The starting design is a 123-residue nanobody modelled against holo-[acyl-carrier-protein] synthase from Streptococcus thermophilus, with all three of its CDR loops resting on the enzyme. Every structure described here, and every gain, loss or lack of effect, is a computational estimate rather than a measurement.

Target sequence: MIFGHGIDLQEISAVKKAYDRNPRFAKKVLTPKEWERFESLSGERQMSFLAGRWAGKEAFSKAWGTGIGAVGFKDIEILNNDKGAPVVTQSPFEGNVFISISHSGDFVQASVILEKNKR

Starting binder sequence: QLQLQESGPGLVKPSETLSLTCTVSGGSNPLKNYYWGWIRQPPGKGLEWIGHIFFTGTTNYNPSLENRVTISVDTSKNQFSLKLSSVTAADTAVYYCARVRLGRGGEIEIDVRGQGTLVTVSS

Folding the sequences together gives this model.
Amino acid sequence: MIFGHGIDLQEISAVKKAYDRNPRFAKKVLTPKEWERFESLSGERQMSFLAGRWAGKEAFSKAWGTGIGAVGFKDIEILNNDKGAPVVTQSPFEGNVFISISHSGDFVQASVILEKNKR
Amino acid sequence: QLQLQESGPGLVKPSETLSLTCTVSGGSNPLKNYYWGWIRQPPGKGLEWIGHIFFTGTTNYNPSLENRVTISVDTSKNQFSLKLSSVTAADTAVYYCARVRLGRGGEIEIDVRGQGTLVTVSS
Repeated sequence: MIFGHGIDLQEISAVKKAYDRNPRFAKKVLTPKEWERFESLSGERQMSFLAGRWAGKEAFSKAWGTGIGAVGFKDIEILNNDKGAPVVTQSPFEGNVFISISHSGDFVQASVILEKNKR
Repeated sequence: QLQLQESGPGLVKPSETLSLTCTVSGGSNPLKNYYWGWIRQPPGKGLEWIGHIFFTGTTNYNPSLENRVTISVDTSKNQFSLKLSSVTAADTAVYYCARVRLGRGGEIEIDVRGQGTLVTVSS
């Protein structure tokens, strides 16, 4: 049974401005493993990664209906599988978590579906 | 299967620190992907949420207590702990550890609870 769904849209340039003003922002959003990936990137790819993860975690929180704060950014971990697709590898949600992240121009959008197990 | 057991002193002097540990058993990695919390019930009163911690260490505290509360987690020992500093008689209560679930809107839901342990603050 679908428990909820959420979407979030982020402007990559706005995320970059926030990061440039206070780089600690990325440490507040990213888990240690996400941070390692972030550090391995540079330029536009680095900011696109940060924006995508932020959007994914916001979408997750909207899908649950908790709002960010009750479920912290670092409680949710989004890594990539062997084919490069985003997957949620850590989550307090008891059930299946489906995520998709899409980029177009200066924008990134994340979609999250939470599916509760029958039992 | 999942079992939670509180441990720690039952008597604490005023102004000192109340310290409790919850040991979690049942399966491998029982702490993983869950919130773990502390609640208390003062004599003749309802349950009060103290705070909770995600298994990775992220904490959320009751604003009325946050200046005195520390919750920690040690996944290698399957334990999480409560420290409440500068206690007074008002902190006398039955303290419970619990597995916590967040409901819609961020509500605190108790999934599994320990038996509870009475902590008395008295000289």

Residues are numbered sequentially along each chain, not by an antibody scheme. The binder's CDR1 and CDR2 lie against target D75, Q90, P92 and E94, largely through aromatic side chains. CDR3 also reaches target E94, and runs past target F3, W64, G65 and A70. Each variant is made from the best design so far, called the baseline, and is compared with it.

The first swap is L102->Y, at a CDR3 leucine that packs against target A70 and makes a backbone hydrogen bond to target W64. The substitution is predicted to reduce affinity for the target, and it is set aside. The variant cannot be placed reliably, so its contacts are unknown. The larger ring may be hard to accommodate in the binder as it stands.

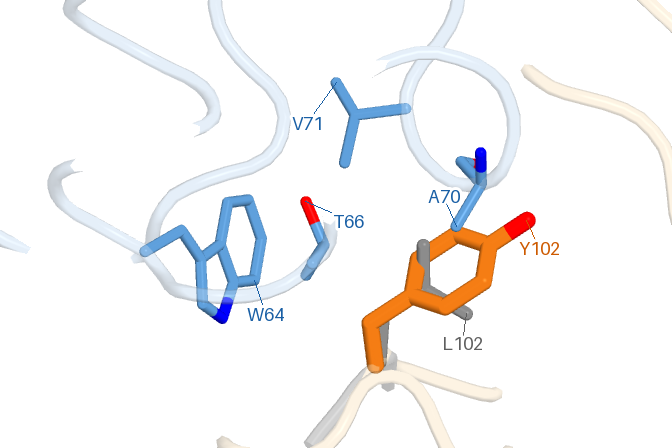
L102->Y is laid onto the baseline pose, with the old side chain in gray, the new one in orange, and target W64, T66, A70 and V71 in blue. Only one of the repeated predictions is pictured each time, with dashes for its possible hydrogen bonds; the text follows the consensus of the predictions, so the two can differ.

G103->Q gives a side chain to the neighboring glycine, which only grazes target W64 and T66. This swap in the binder is expected to leave affinity about the same, and the baseline stays. The glutamine brushes target T66, while binder T58 gains packing against target D75. The flexible, polar side chain seems to be tolerated without finding a useful partner.

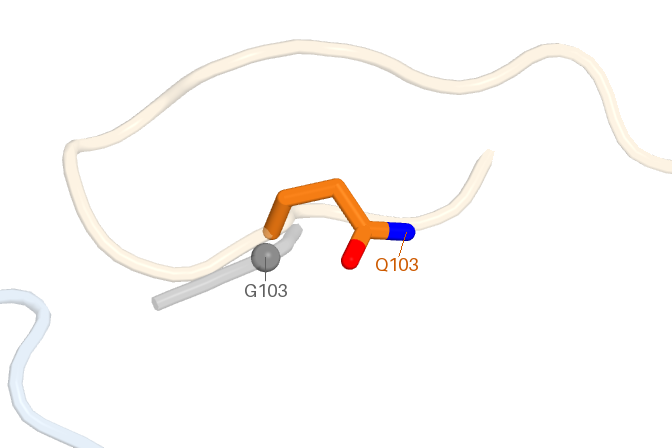
G103->Q is shown with no target residue near enough to draw.

In CDR1, N33->H replaces an asparagine in light contact with target Q90, S91 and P92. The N33->H form of the binder is modelled to grip the target less tightly. No dependable pose emerges, and the faint original contacts do little to explain the loss.

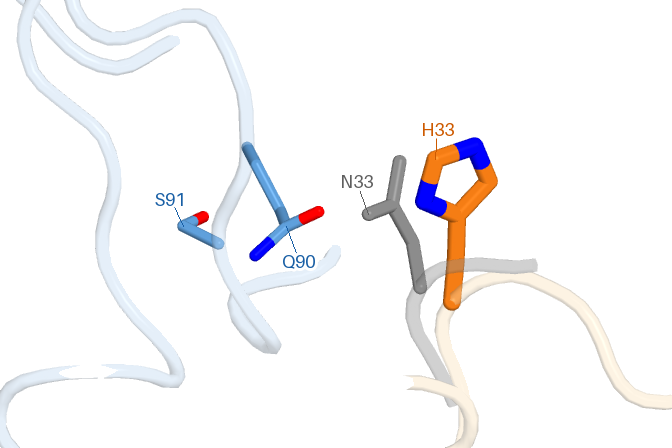
N33->H is shown beside target Q90 and S91.

F54->T exchanges a CDR2 phenylalanine that rests on target D75, Q90 and P92. The computed result is weaker binding to the target, with no clear placement for the variant. A small, branched threonine probably cannot cover the surface that the flat ring spans.

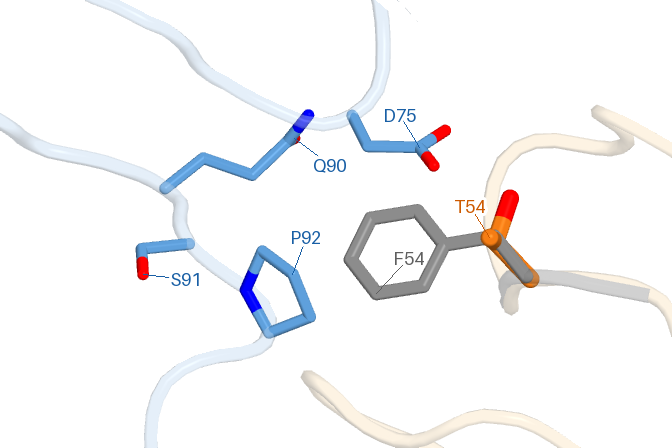
F54->T is overlaid on the baseline pose near target D75, Q90, S91 and P92.

Y34->R alters the CDR1 tyrosine that hydrogen-bonds to target E94. Relative to the baseline, it is predicted to benefit binding, and R34 is carried forward. The arginine lies against target E94 and forms a salt bridge with it, while binder N33 settles onto target S91. The likely gain comes from giving the carboxylate a positively charged partner in place of a neutral one.

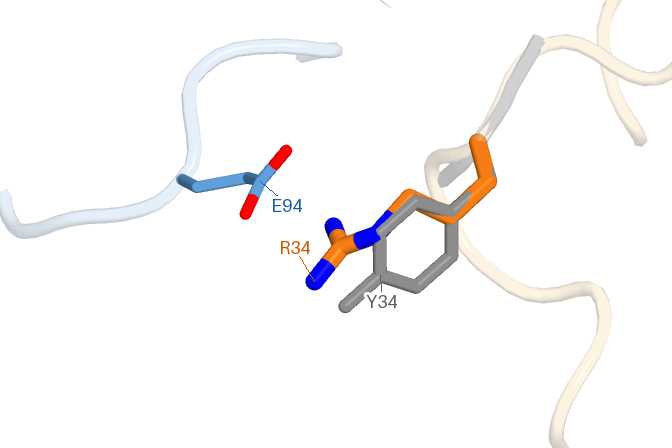
Y34->R is shown with target E94.

On this new baseline, G103->W puts tryptophan at the CDR3 glycine, which now skims only target T66. The substitution is predicted to reduce affinity. The tryptophan makes the same marginal contact, so the interface offers no direct explanation. Since glutamine is tolerated here, the bulk of the indole is a more plausible cause than the loss of glycine itself.

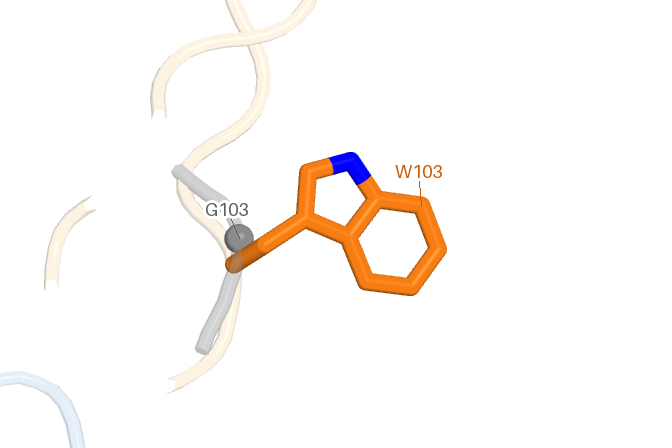
G103->W is shown without target residues, as none lies close enough.

L102->D/G105->A changes two CDR3 residues: the leucine, now packed against target A70 and V71, and a glycine whose backbone hydrogen-bonds to that of target G65. The pair is expected to lower affinity sharply, and it yields no trustworthy pose. Aspartate would bring a charge to a nonpolar patch, and alanine could disturb the close approach of the backbones, but their effects cannot be separated.

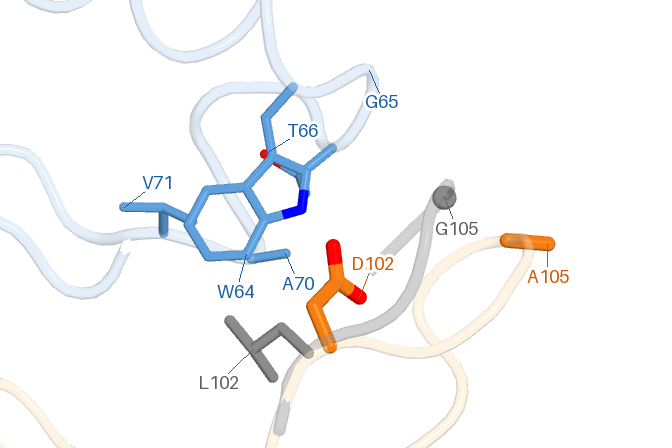
L102->D/G105->A is laid onto the baseline pose among target W64, G65, T66, A70 and V71.

In CDR2, F55->S/T56->L replaces a phenylalanine that leans on target Q90 and a threonine that just reaches it. This form of the binder is modelled to hold the target less tightly. Neither new residue keeps a lasting contact, and although binder F54 gains packing on target S91, binder R34 loses its salt bridge to target E94. Changes in one loop can evidently shift the contacts of another, and both the lost ring and the lost bridge may contribute.

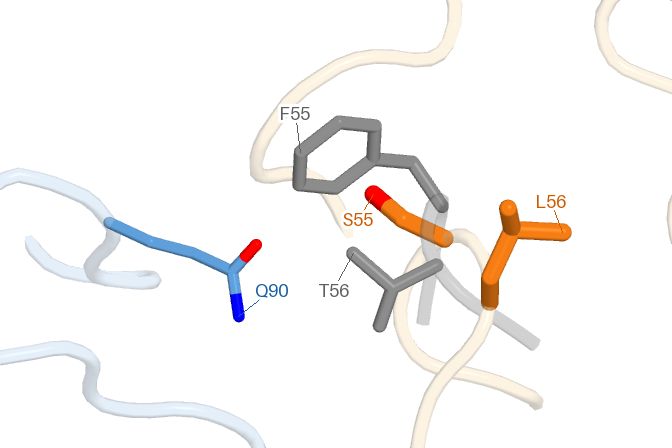
F55->S/T56->L is shown next to target Q90.

L102->T/G106->E swaps the leucine on target A70 and V71 together with a CDR3 glycine that lightly touches target T66 and A70. Much weaker binding is computed for this variant, whose position on the target is uncertain. Threonine offers less nonpolar surface than leucine, and glutamate adds size and charge where the loop passes near the target. Either could be responsible.

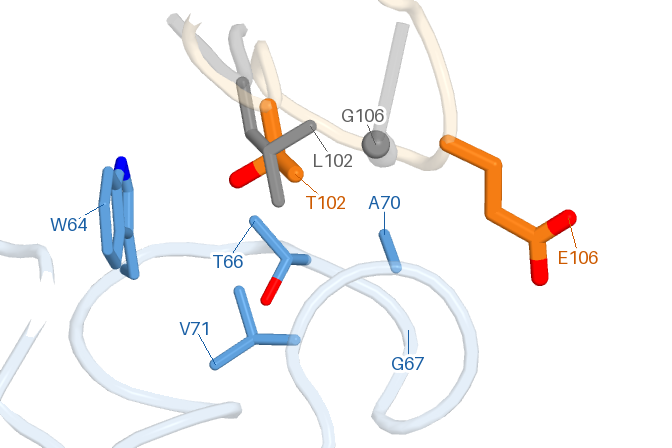
L102->T/G106->E is shown with target W64, T66, G67, A70 and V71.

Y35->W/F55->N involves the CDR1 tyrosine that hydrogen-bonds to target D75 and lies against D75 and P92, plus the CDR2 ring on target Q90. The combination is predicted to be highly detrimental to binding, and no reliable complex results. Tryptophan is aromatic but lacks the tyrosine hydroxyl, while asparagine gives up the ring, so hydrogen bonding and packing may suffer together.

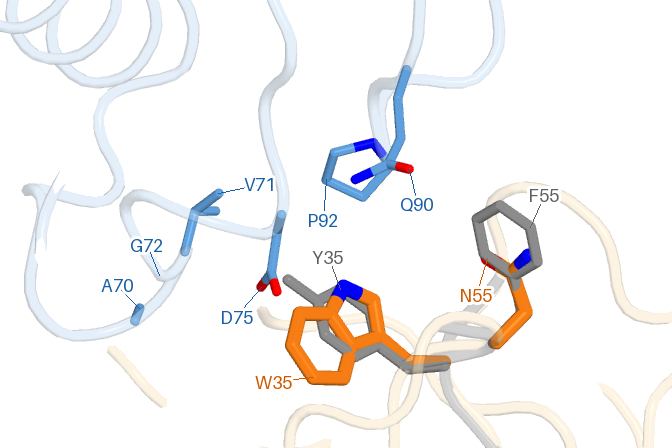
Y35->W/F55->N is superimposed on the baseline pose by target A70, V71, G72, D75, Q90 and P92.

N33->L/G105->Y replaces the CDR1 asparagine on target S91 and the CDR3 glycine paired with the backbone of target G65. The double substitution is predicted to reduce affinity greatly, leaving the binding mode unresolved. Both variants that give binder position 105 a side chain fare badly, which suggests a need for glycine, although each also carries another swap.

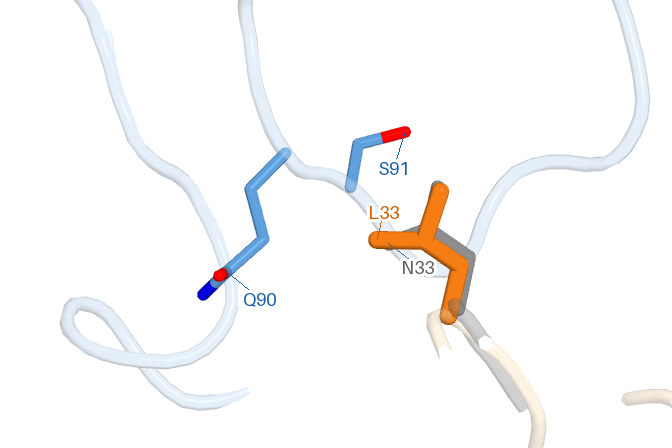
The N33->L swap is shown near target Q90 and S91.

R34->K/R101->F changes the CDR1 and CDR3 arginines that form salt bridges with target E94. These swaps in the binder are expected to lower affinity steeply. The variant has no well-defined pose. Phenylalanine cannot pair with a carboxylate as arginine does, and lysine keeps the charge with less reach and fewer hydrogen-bond donors. Whether lysine alone would serve remains open.

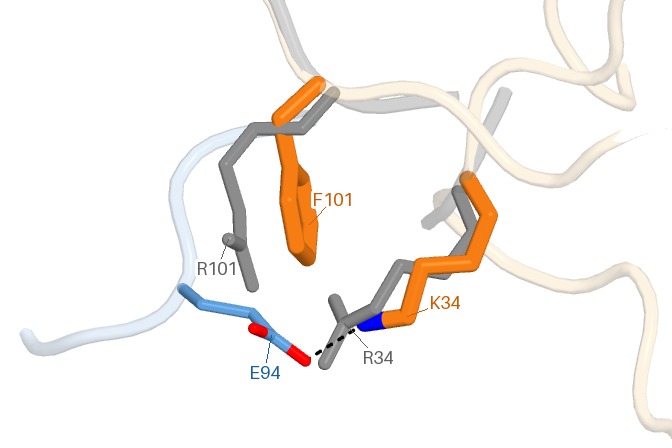
R34->K/R101->F is shown around target E94.

L102->Y/G103->L alters adjacent CDR3 residues, the leucine against target A70 and V71 and the glycine that grazes target T66. This form of the binder is predicted to grip the target more tightly, and both swaps join R34 in the baseline. Y102 keeps the packing and adds a hydrogen bond to the backbone of target A70, whereas L103 only brushes target W64 and T66.

The same tyrosine is unfavorable when placed alone in the starting design. L103 may shape the loop so that the ring fits, but R34 is also present now, so the reversal cannot be assigned to the neighbor alone. The worth of a swap can depend on the sequence around it.

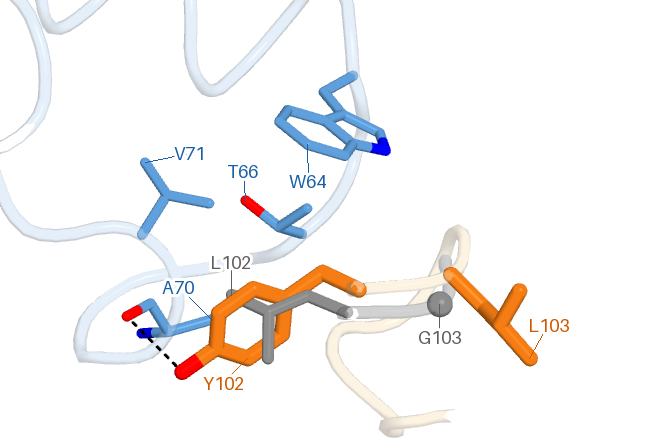
L102->Y/G103->L is shown against target W64, T66, A70 and V71.

N60->W/D111->R replaces a CDR2 asparagine in slight contact with target G69 and A70, and a CDR3 aspartate close to the like charge of target E94. The computed outcome is far weaker binding, without a credible pose. Reversing the charge looks reasonable on electrostatic grounds, but tryptophan may crowd the target loop, or another arginine may sit poorly among those the binder already has there.

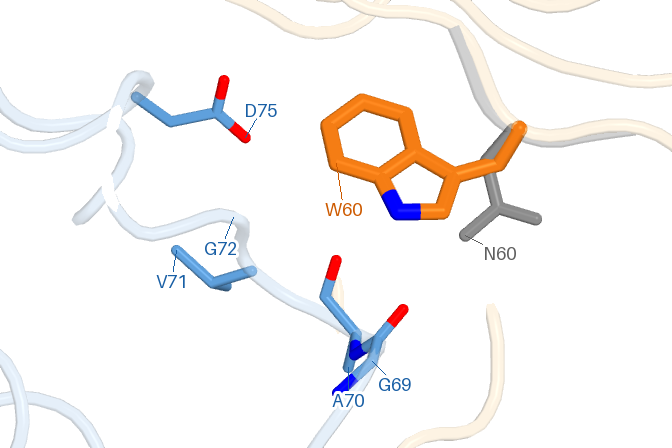
The N60->W swap is laid onto the baseline pose beside target G69, A70, V71, G72 and D75.

In CDR3, R104->M/G106->Q changes an arginine that packs against target F3 and hydrogen-bonds to its backbone, and a glycine that now makes a backbone hydrogen bond with target T66. Relative to the baseline, the pair is expected to be very damaging to binding. The new contacts cannot be assigned. Methionine has no side-chain hydrogen-bond donor, and glutamine may restrict a backbone shape that glycine allows.

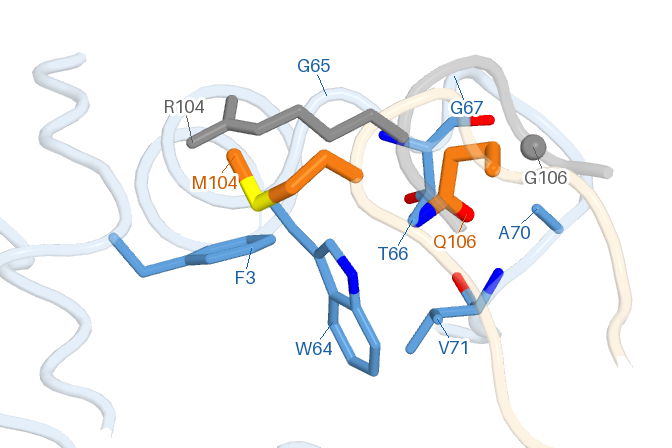
R104->M/G106->Q is overlaid on the baseline pose with target F3, W64, G65, T66, G67, A70 and V71.

Y102->P/D111->L exchanges the tyrosine on target A70 and V71 and the aspartate near target E94. The substitutions are predicted to reduce affinity by a large margin. Proline retains the packing but loses the hydrogen bond to target A70, and L111 has no persistent contact.

Elsewhere, binder R99 gains a salt bridge to target E94 and binder R101 meets target W64. Binder R104 shifts its packing from target F3 to G65, and binder R34 stops packing against target E94. A plausible reading is that the rigid proline reshapes CDR3 at a cost that the added salt bridge cannot repay.

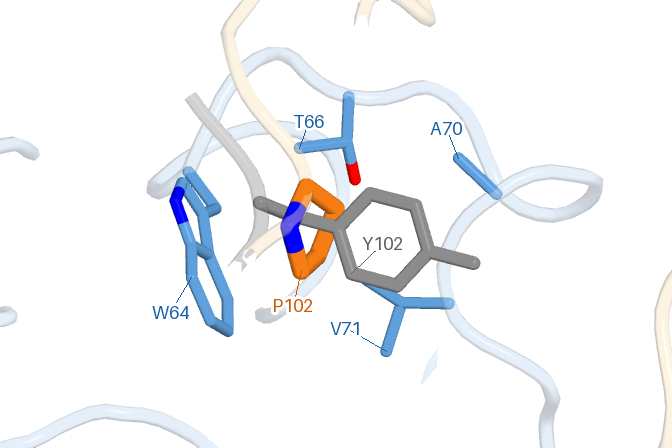
The Y102->P swap is shown with target W64, T66, A70 and V71.

Y35->I/L103->I places isoleucine at the CDR1 tyrosine engaged with target D75 and P92, and at the CDR3 leucine that skims target W64 and T66. This form of the binder is modelled to grip far less tightly, and it finds no convincing placement. Loss of the tyrosine ring and its hydrogen bond is the readier explanation, though branching next to the backbone at position 103 could also strain the loop.

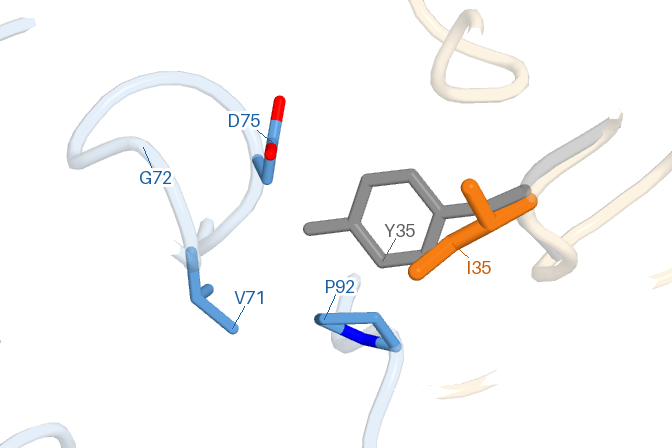
The Y35->I swap is set onto the baseline pose near target V71, G72, D75 and P92.

I110->V/D111->A shortens two CDR3 residues, an isoleucine with no stable target contact and the aspartate beside target E94. Tighter binding is computed for the pair, and both swaps are kept. Neither new residue holds a contact with the target, but binder R99 gains a salt bridge to target E94. Removing the aspartate probably relieves repulsion and frees R99 to pair with the target. The same bridge appears in the variant containing D111->L, which supports this view, although the part played by V110 is not isolated.

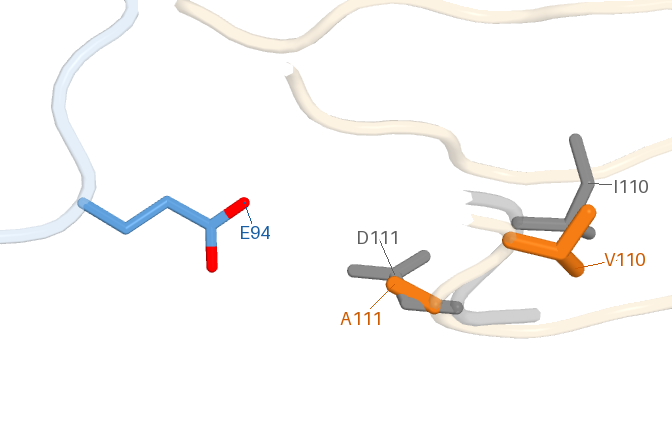
I110->V/D111->A is shown with target E94.

The best design overall therefore carries Y34->R/L102->Y/G103->L/I110->V/D111->A. It is predicted to bind far better than the starting design, with moderate confidence in the modelled interface.

Final binder sequence: QLQLQESGPGLVKPSETLSLTCTVSGGSNPLKNRYWGWIRQPPGKGLEWIGHIFFTGTTNYNPSLENRVTISVDTSKNQFSLKLSSVTAADTAVYYCARVRYLRGGEIEVAVRGQGTLVTVSS

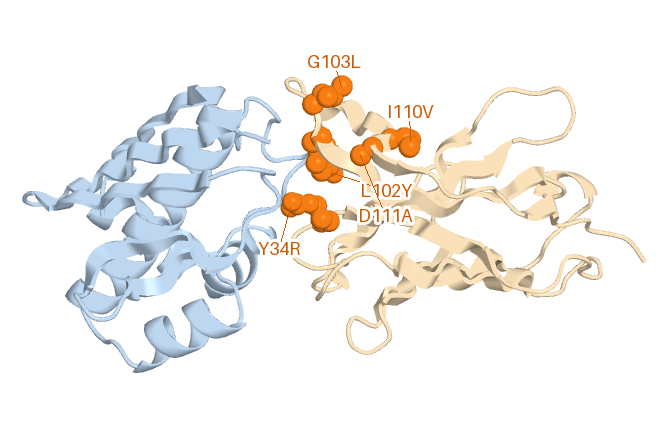
The whole final complex is shown with the target in pale blue, the binder in pale orange, and side chains that differ from the start as orange spheres.

For this target, the predictions favor positive charge around target E94, supplied by binder R34, R99 and R101, with a small neutral residue at binder position 111. Over target D75, Q90 and P92 they favor the aromatic rings of binder Y35, F54 and F55, with Y35 and T58 hydrogen-bonding to the aspartate and binder N33 resting on target S91. Against target A70 and V71 they favor a large, mostly nonpolar residue at binder position 102, with tyrosine preferred when L103 and R34 accompany it. The adjoining stretch of CDR3 engages the target's backbone, through binder R104 at target F3 and W64 and binder G105 at target G65.

The predictions disfavor shrinking the aromatic residues, replacing binder N33, or placing tryptophan at position 103. On the less direct evidence of paired swaps, they also argue against removing the interface arginines, putting aspartate, threonine or proline at 102, adding bulk at 60, or giving side chains to the glycines at 105 and 106.